Designing a minibinder against an ANTAR domain-containing protein

The helical site on this ANTAR domain-containing protein from Hyphomicrobiales posed a mixed chemical problem: a binder had to cover aliphatic side chains, a methionine and two tyrosines while accommodating the charges of several arginines and an aspartate. All structures and binding outcomes here were predicted by computation, and none was measured.

Target sequence: MPRKNNGADSTLRTREWRKRLRAVKRPETDAVDTALAVAVALYAHTAEVKQSERDRTRVTALEKMAVRYLVSRGSSVVEAERMVRRRVRRTDVESLIPLVNGSGSTSSR

Starting binder, 67 residues: SPGEAFDRLIRELEREEQSDSPEVRRLARPFRGAAEALARVAESEEEAREVAGALRDIFERLVEELQ

Predicted starting complex, target first:
Amino acid sequence: MPRKNNGADSTLRTREWRKRLRAVKRPETDAVDTALAVAVALYAHTAEVKQSERDRTRVTALEKMAVRYLVSRGSSVVEAERMVRRRVRRTDVESLIPLVNGSGSTSSR
Amino acid sequence: SPGEAFDRLIRELEREEQSDSPEVRRLARPFRGAAEALARVAESEEEAREVAGALRDIFERLVEELQ
Repeated sequence: MPRKNNGADSTLRTREWRKRLRAVKRPETDAVDTALAVAVALYAHTAEVKQSERDRTRVTALEKMAVRYLVSRGSSVVEAERMVRRRVRRTDVESLIPLVNGSGSTSSR
Repeated sequence: SPGEAFDRLIRELEREEQSDSPEVRRLARPFRGAAEALARVAESEEEAREVAGALRDIFERLVEELQ
């Protein structure tokens, strides 16, 4: 009976994985905290862990442009820098990696 | 012009917005919005090329992880 558990395990794992993705994409967070914002934060974290000069430069350029965009929409420079840094340089990004990979327990959040 | 680097990225993301995968479509949409917004404030071709390259790298990595 090697196939009977495959479907049940896959369905359960997919449902749990989707719950974790939805938790990462909080609905009450502004547009910067969308799936894009999480992805940028993970990219920035990986750039630091691997000490990739190229990726660090790209993240810095991305941050500068994001600040410039927010200023063009009426934010002060200081507020825009704080908002962008909070989203790109998240301190909680390492806790998100196990949620995406599904390796952690789901019994407690 | 700075818009050329982002135009290429935007066309690629438009293609991904037509993916059969709802999660890839959902992901591609905010990346396209970000590319369009940032293109409006890019100040040099080199800066635009670096940021568009970063967005492409990030998007491709996420798509691989979803599949």

The starting binder, the first working design, met the target mainly through its second and third helices. Its Phe6, Leu38, Ala42, Glu47 and Val51 gathered around target Met65, while its Asp57 paired with target Arg54 and Arg58. Below, residues belong to the binder unless marked as the target's, and each variant was made from and compared with the working design.

Phe6Val/Val51Lys/Ala54Glu was predicted to bind far worse and yielded no reliable complex. Phe6 had touched target Met65, Val51 target Ala61, Leu62 and Met65, and Ala54 target Arg58. Burying lysine in the nonpolar surroundings of Val51 was one plausible cause.

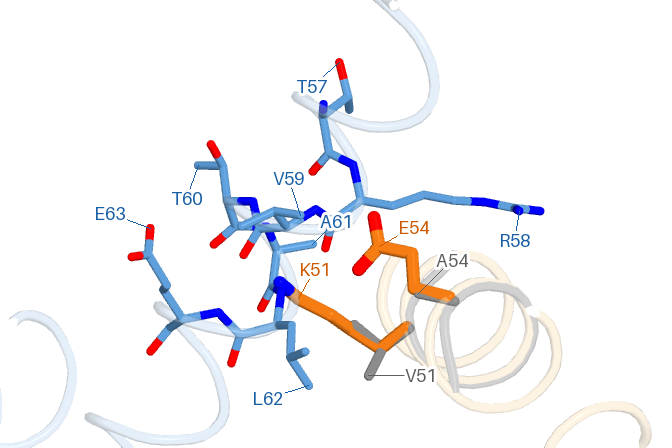
Val51Lys and Ala54Glu near target Arg58, Ala61 and Leu62, with old side chains gray, new ones orange and target residues blue. The close-ups each come from a single predicted structure, whose polar contacts are dashed; the discussion ignores those that don't recur across predictions.

Ala37Leu/Glu50Asp/Leu55Tyr/Ile58Tyr was predicted to be strongly deleterious, and the binder's placement became uncertain. Ala37 had rested on target Tyr69, Glu50 on target Arg58, and Ile58 on target Ala39, Val40 and Tyr43, while Leu55 grazed target Leu62. Three larger side chains may have crowded the helices apart.

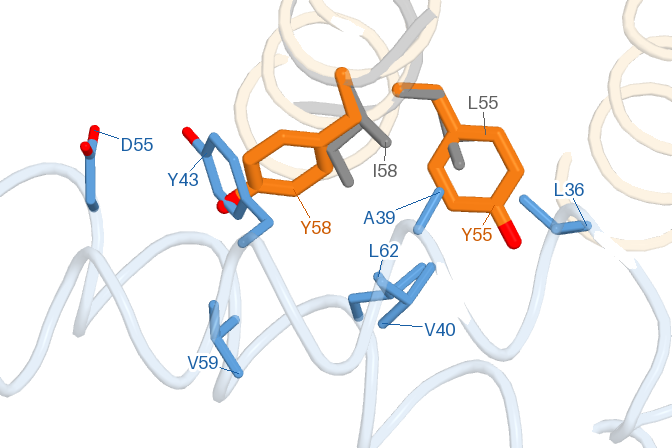
Ile58Tyr and Leu55Tyr beside target Ala39, Val40, Tyr43 and Leu62.

Ser19Asp/Pro30Arg/Glu43Arg/Glu65Ala was predicted to be beneficial and became the working design. Where Pro30 in the second helix had only brushed target Leu36, arginine lay against target Val32 and formed a salt bridge with target Asp33. Ala65 gained contact with target Val100, Glu50 reached target Thr57, and loop position 19 still had no steady partner. Together, these gains apparently outweighed replacing the Glu43 salt bridge to target Arg68 with a like-charge pairing.

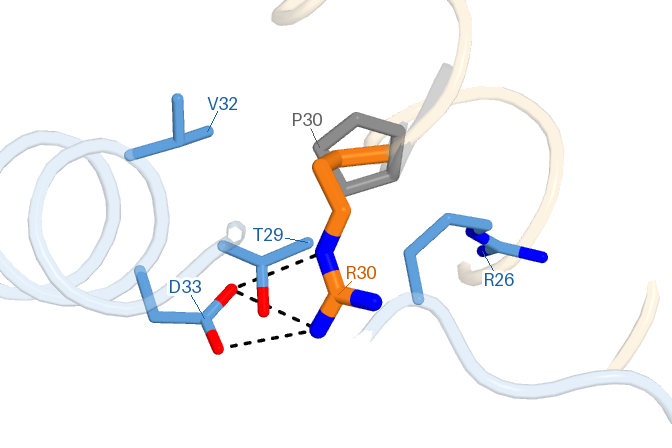
Pro30Arg near target Val32 and Asp33.

Arg30Asp/Glu50Gln/Val51Met/Gly53Glu was far inferior by the score, with no dependable binding geometry. It removed the charges behind two salt bridges, Arg30 to target Asp33 and Glu50 to target Arg58. Asp30 may also have repelled target Asp33, and methionine may have overfilled the Val51 site. Gly53 had scarcely reached target Arg58.

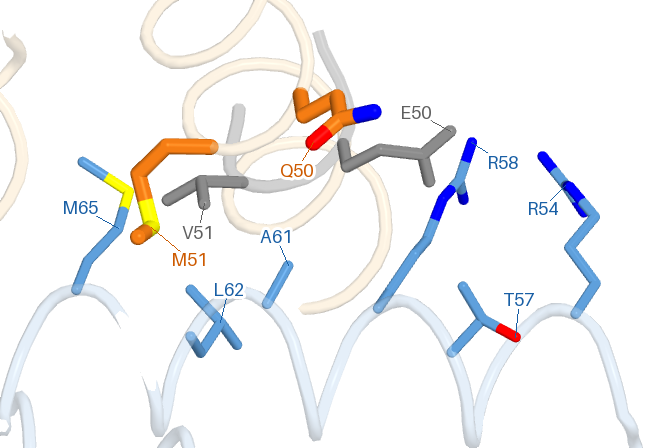
Val51Met and Glu50Gln with target Arg58, Ala61, Leu62 and Met65.

Phe31Ile/Leu38Met/Glu50Asp was predicted to strengthen binding, and all three mutations were carried forward. Ile31 kept the contact with target Leu36, while flexible Met38 in the second helix reached beyond target Met65 to target Ala66 and Tyr69. The shorter Asp50 still touched target Arg58 but lost the salt bridge and target Thr57, and Ile58 lost target Ala39. These mixed changes did not clearly explain the gain.

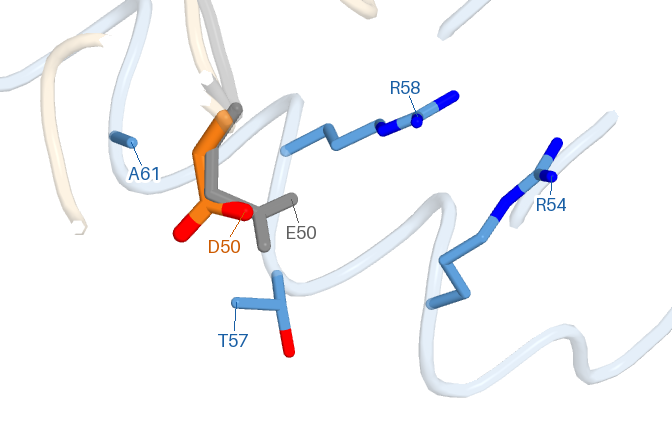
Glu50Asp beside target Thr57 and Arg58.

Arg30Tyr/Ala48Val/Leu55Phe/Arg61Ser was predicted to be harmful. Tyr30 replaced the salt bridge to target Asp33 with a hydrogen bond, and the short Ser61 gave up target Tyr43. Positions 48 and 55 remained marginal, while Ala42 lost target Met65 and Ala65 lost target Val100. Reduced packing and charge pairing probably both contributed.

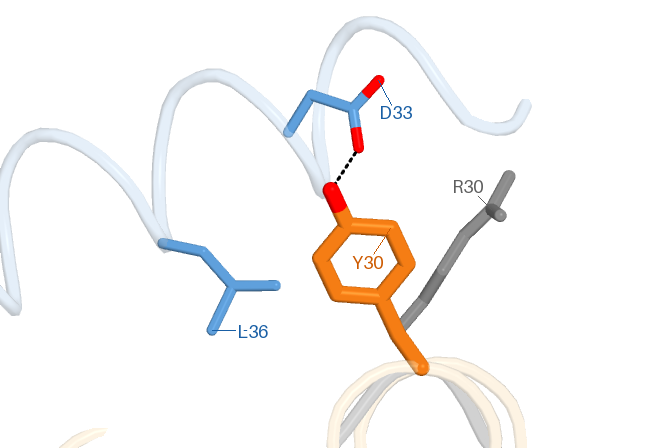
Arg30Tyr next to target Asp33 and Leu36.

With Val41Tyr/Glu47Phe, binding was predicted to weaken greatly, and no trustworthy arrangement emerged. Val41 had lain against target Arg68 and Tyr69, with a backbone hydrogen bond to the arginine. Glu47 had touched target Met65 and formed a salt bridge with that same arginine, which phenylalanine could not replace.

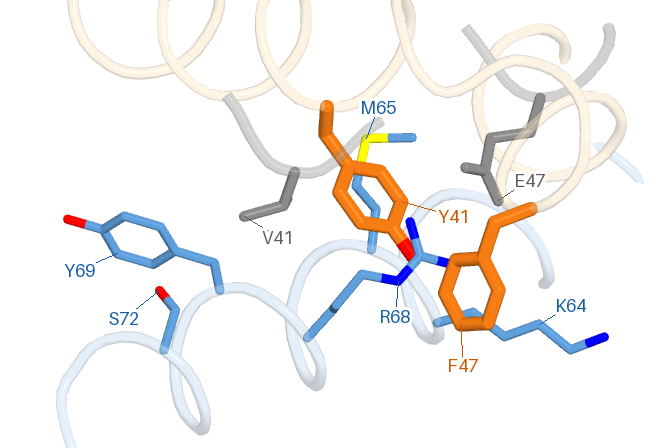
Val41Tyr and Glu47Phe near target Met65, Arg68 and Tyr69.

Phe6Leu/Met38Arg/Ala48Thr/Ile58Val was predicted to be very harmful and could not be placed reliably. Phe6, Met38 and, marginally, Ala48 had bordered target Met65, and Ile58 had covered target Val40 and Tyr43. Arginine probably suited the nonpolar patch poorly, and the smaller residues at 6 and 58 may have left gaps.

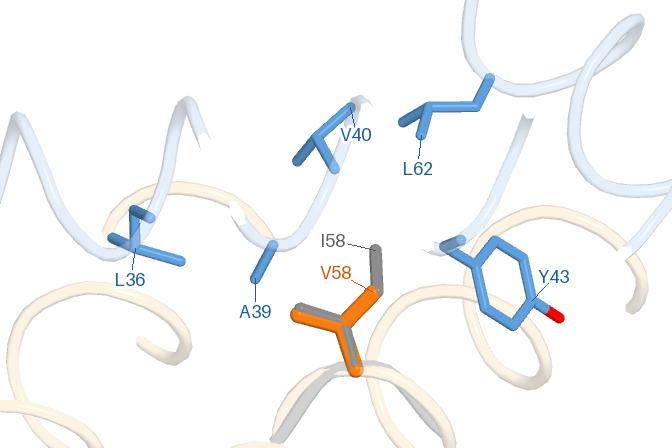
Ile58Val among target Ala39, Val40 and Tyr43.

Arg30Glu/Ile31Leu/Val41Trp/Ala54Ser was predicted to bind much worse, leaving its contacts uncertain. Glutamate put an acid where Arg30 had paired with target Asp33, and tryptophan added bulk beside target Arg68 and Tyr69. Either could have mattered, as could the milder changes at Ile31, against target Leu36, and Ala54, by then against target Tyr43.

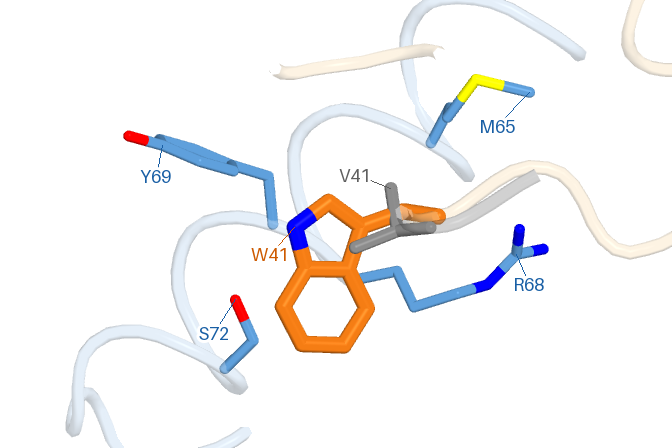
Val41Trp beside target Arg68, Tyr69 and Ser72.

For Phe6Asp/Ala42Arg/Arg61Trp, the predicted effect was strongly deleterious, and no convincing complex formed. Phe6 in the first helix and Ala42 in the loop had both touched target Met65, an unlikely partner for charged replacements. Tryptophan also substituted a rigid ring for the flexible arginine against target Tyr43.

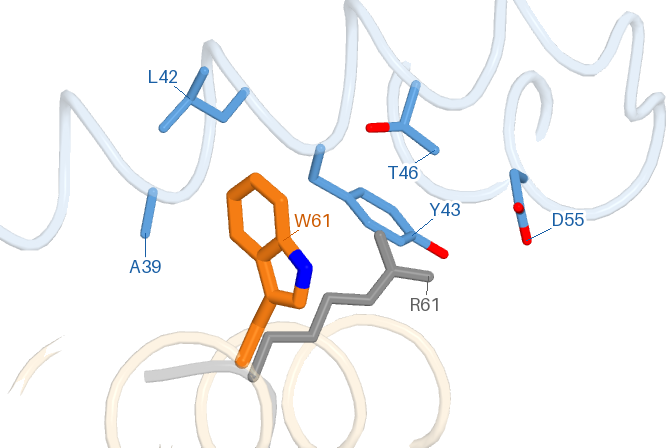
Arg61Trp near target Ala39, Leu42 and Tyr43.

Ala42Leu/Val51Lys was far inferior by the score and had no settled placement. Both original residues had contacted target Met65, with Val51 also meeting target Ala61 and Leu62. This second setback involving Lys51 suggested a cost for buried charge, although crowding by Leu42 remained possible.

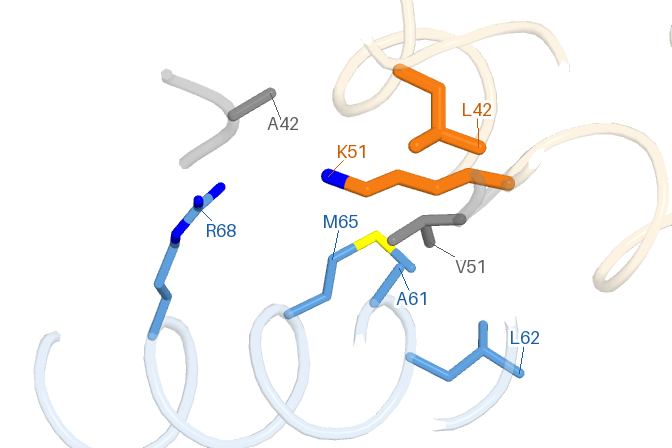
Val51Lys and Ala42Leu with target Ala61, Leu62, Met65 and Arg68.

Met38Leu/Ala54Leu was predicted to bind better and became the working design. In the third helix, Ala54 had touched only target Tyr43, whereas leucine also reached target Arg58, Val59 and Leu62, and Ile58 regained target Ala39. The restored Leu38 kept only target Met65, and Ala65 lost target Val100. Filling nonpolar space at 54 was the likelier source of the gain, though it was not tested alone.

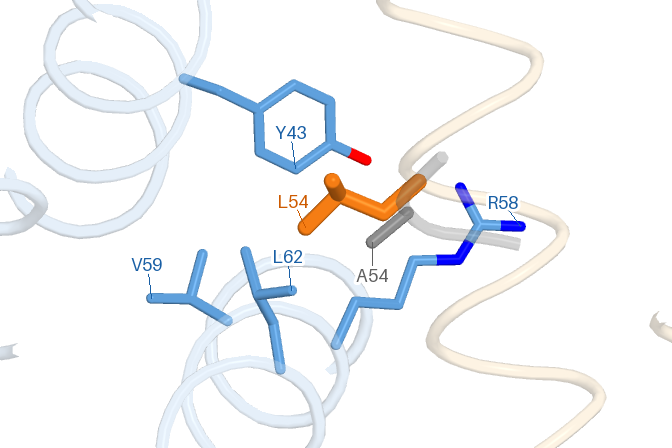
Ala54Leu among target Tyr43, Arg58, Val59 and Leu62.

Phe6Val/Ala42Gln/Asp57Glu/Leu62Tyr was predicted to weaken binding sharply, with no credible bound structure. Asp57 had hydrogen-bonded to target Tyr43 and paired with target Arg54 and Arg58, a network that a longer acid might disturb. Tyrosine may have been too large for the Leu62 site against target Ala35, Leu36 and Ala39, and two contacts with target Met65 were also altered.

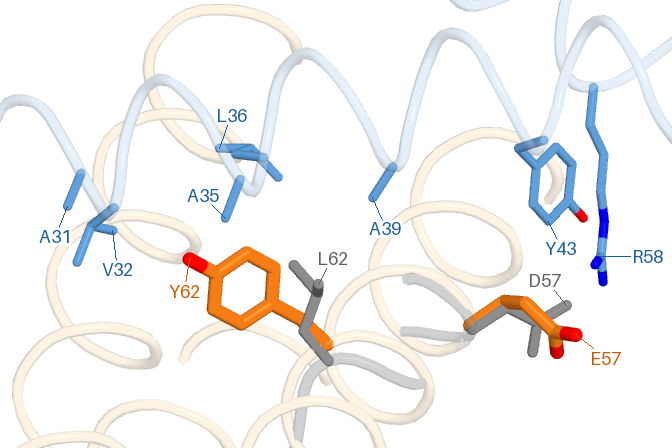
Leu62Tyr and Asp57Glu near target Ala35, Leu36, Tyr43 and Arg58.

The double reversion Ile31Phe/Leu54Ala was predicted to bind worse. Position 31 touched target Leu36 either way, but Ala54 gave up target Arg58, Val59 and Leu62, and Val41 lost a contact with target Met65. This supported the value of Leu54 without isolating it.

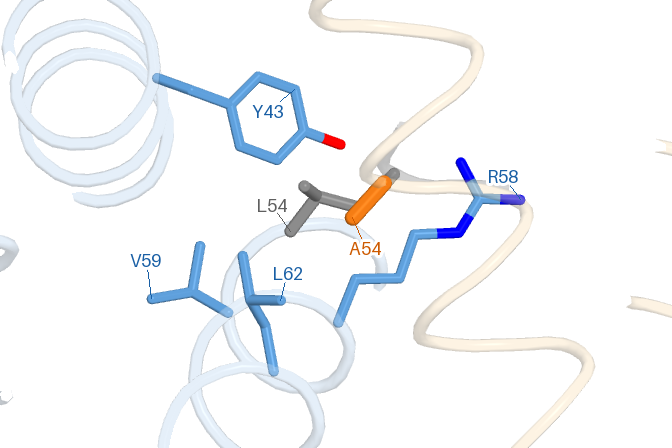
Leu54Ala beside target Tyr43, Arg58, Val59 and Leu62.

Glu47Asp/Leu54Trp was predicted to be highly deleterious, and its binding geometry was unresolved. Aspartate may have been too short to preserve the Glu47 contacts with target Met65 and Arg68, while tryptophan may have exceeded the space that leucine filled between target Tyr43 and Leu62.

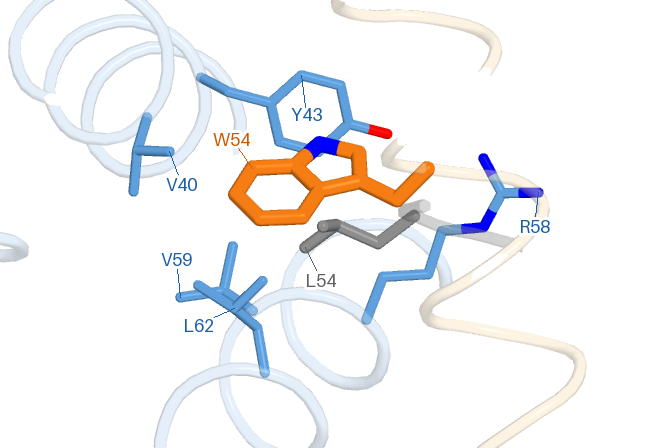
Leu54Trp near target Tyr43, Arg58, Val59 and Leu62.

Glu47Val/Asp50Gln was much inferior by the score. Val47 touched target Ala61 and Met65, and Gln50 extended from target Arg58 to target Thr57 and Ala61. However, the salt bridge to target Arg68 disappeared, and both Val41 and Ala42 lost target Met65. The added contacts apparently could not compensate.

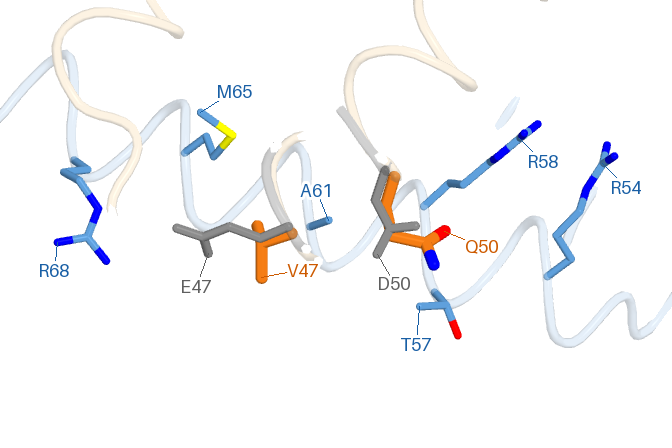
Asp50Gln and Glu47Val with target Arg58, Ala61, Met65 and Arg68.

Phe6Val/Val41Tyr/Arg61Met was predicted to weaken binding. Tyr41 kept the valine's contacts and added a hydrogen bond to target Ser72, but Val6 no longer reached target Met65, and Met61 left target Tyr43 for target Ala39 and Val100. Ala37 also lost target Tyr69, and Glu47 lost target Met65. Looser packing around that methionine plausibly outweighed the new bond.

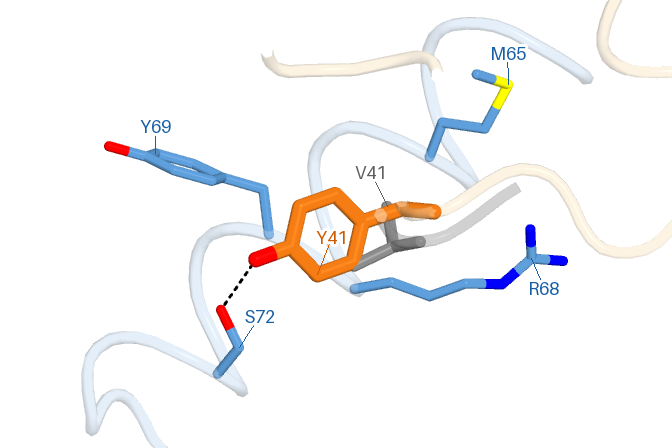
Val41Tyr beside target Met65, Arg68, Tyr69 and Ser72.

The best design was the one produced by Met38Leu/Ala54Leu. It was far superior to the start by the score, had a confidently predicted interface, and carried the net mutations Ser19Asp/Pro30Arg/Phe31Ile/Glu43Arg/Glu50Asp/Ala54Leu/Glu65Ala.

Final sequence: SPGEAFDRLIRELEREEQDDSPEVRRLARRIRGAAEALARVARSEEEARDVAGLLRDIFERLVEALQ

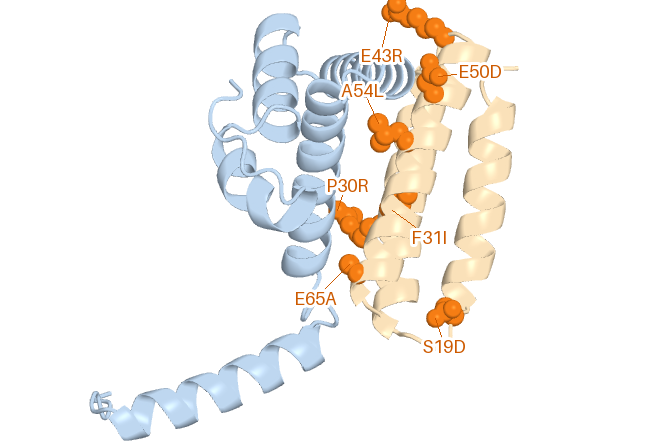
The final complex, with the target pale blue, the binder pale orange and side chains that differ from the start as orange spheres.

Because mutations always came in groups, preferences at single positions remained inferences. The predictions favored a closely fitted nonpolar face: Phe6, Leu38, Val41, Ala42 and Val51 around target Met65, a medium aliphatic residue such as Leu54 between target Tyr43 and Leu62, and Ile31, Ile58 and Leu62 along the helix bearing target Leu36 and Ala39. At the edges, they favored Arg61 against target Tyr43 and complementary charges, with Arg30 facing target Asp33, Glu47 facing target Arg68, and Asp57 facing target Arg54 and Arg58. They disfavored variants that placed charges at 6, 38, 42 or 51, put an acid at 30, replaced Glu47, shrank Phe6, or introduced large aromatic rings at 41, 54, 58 or 62.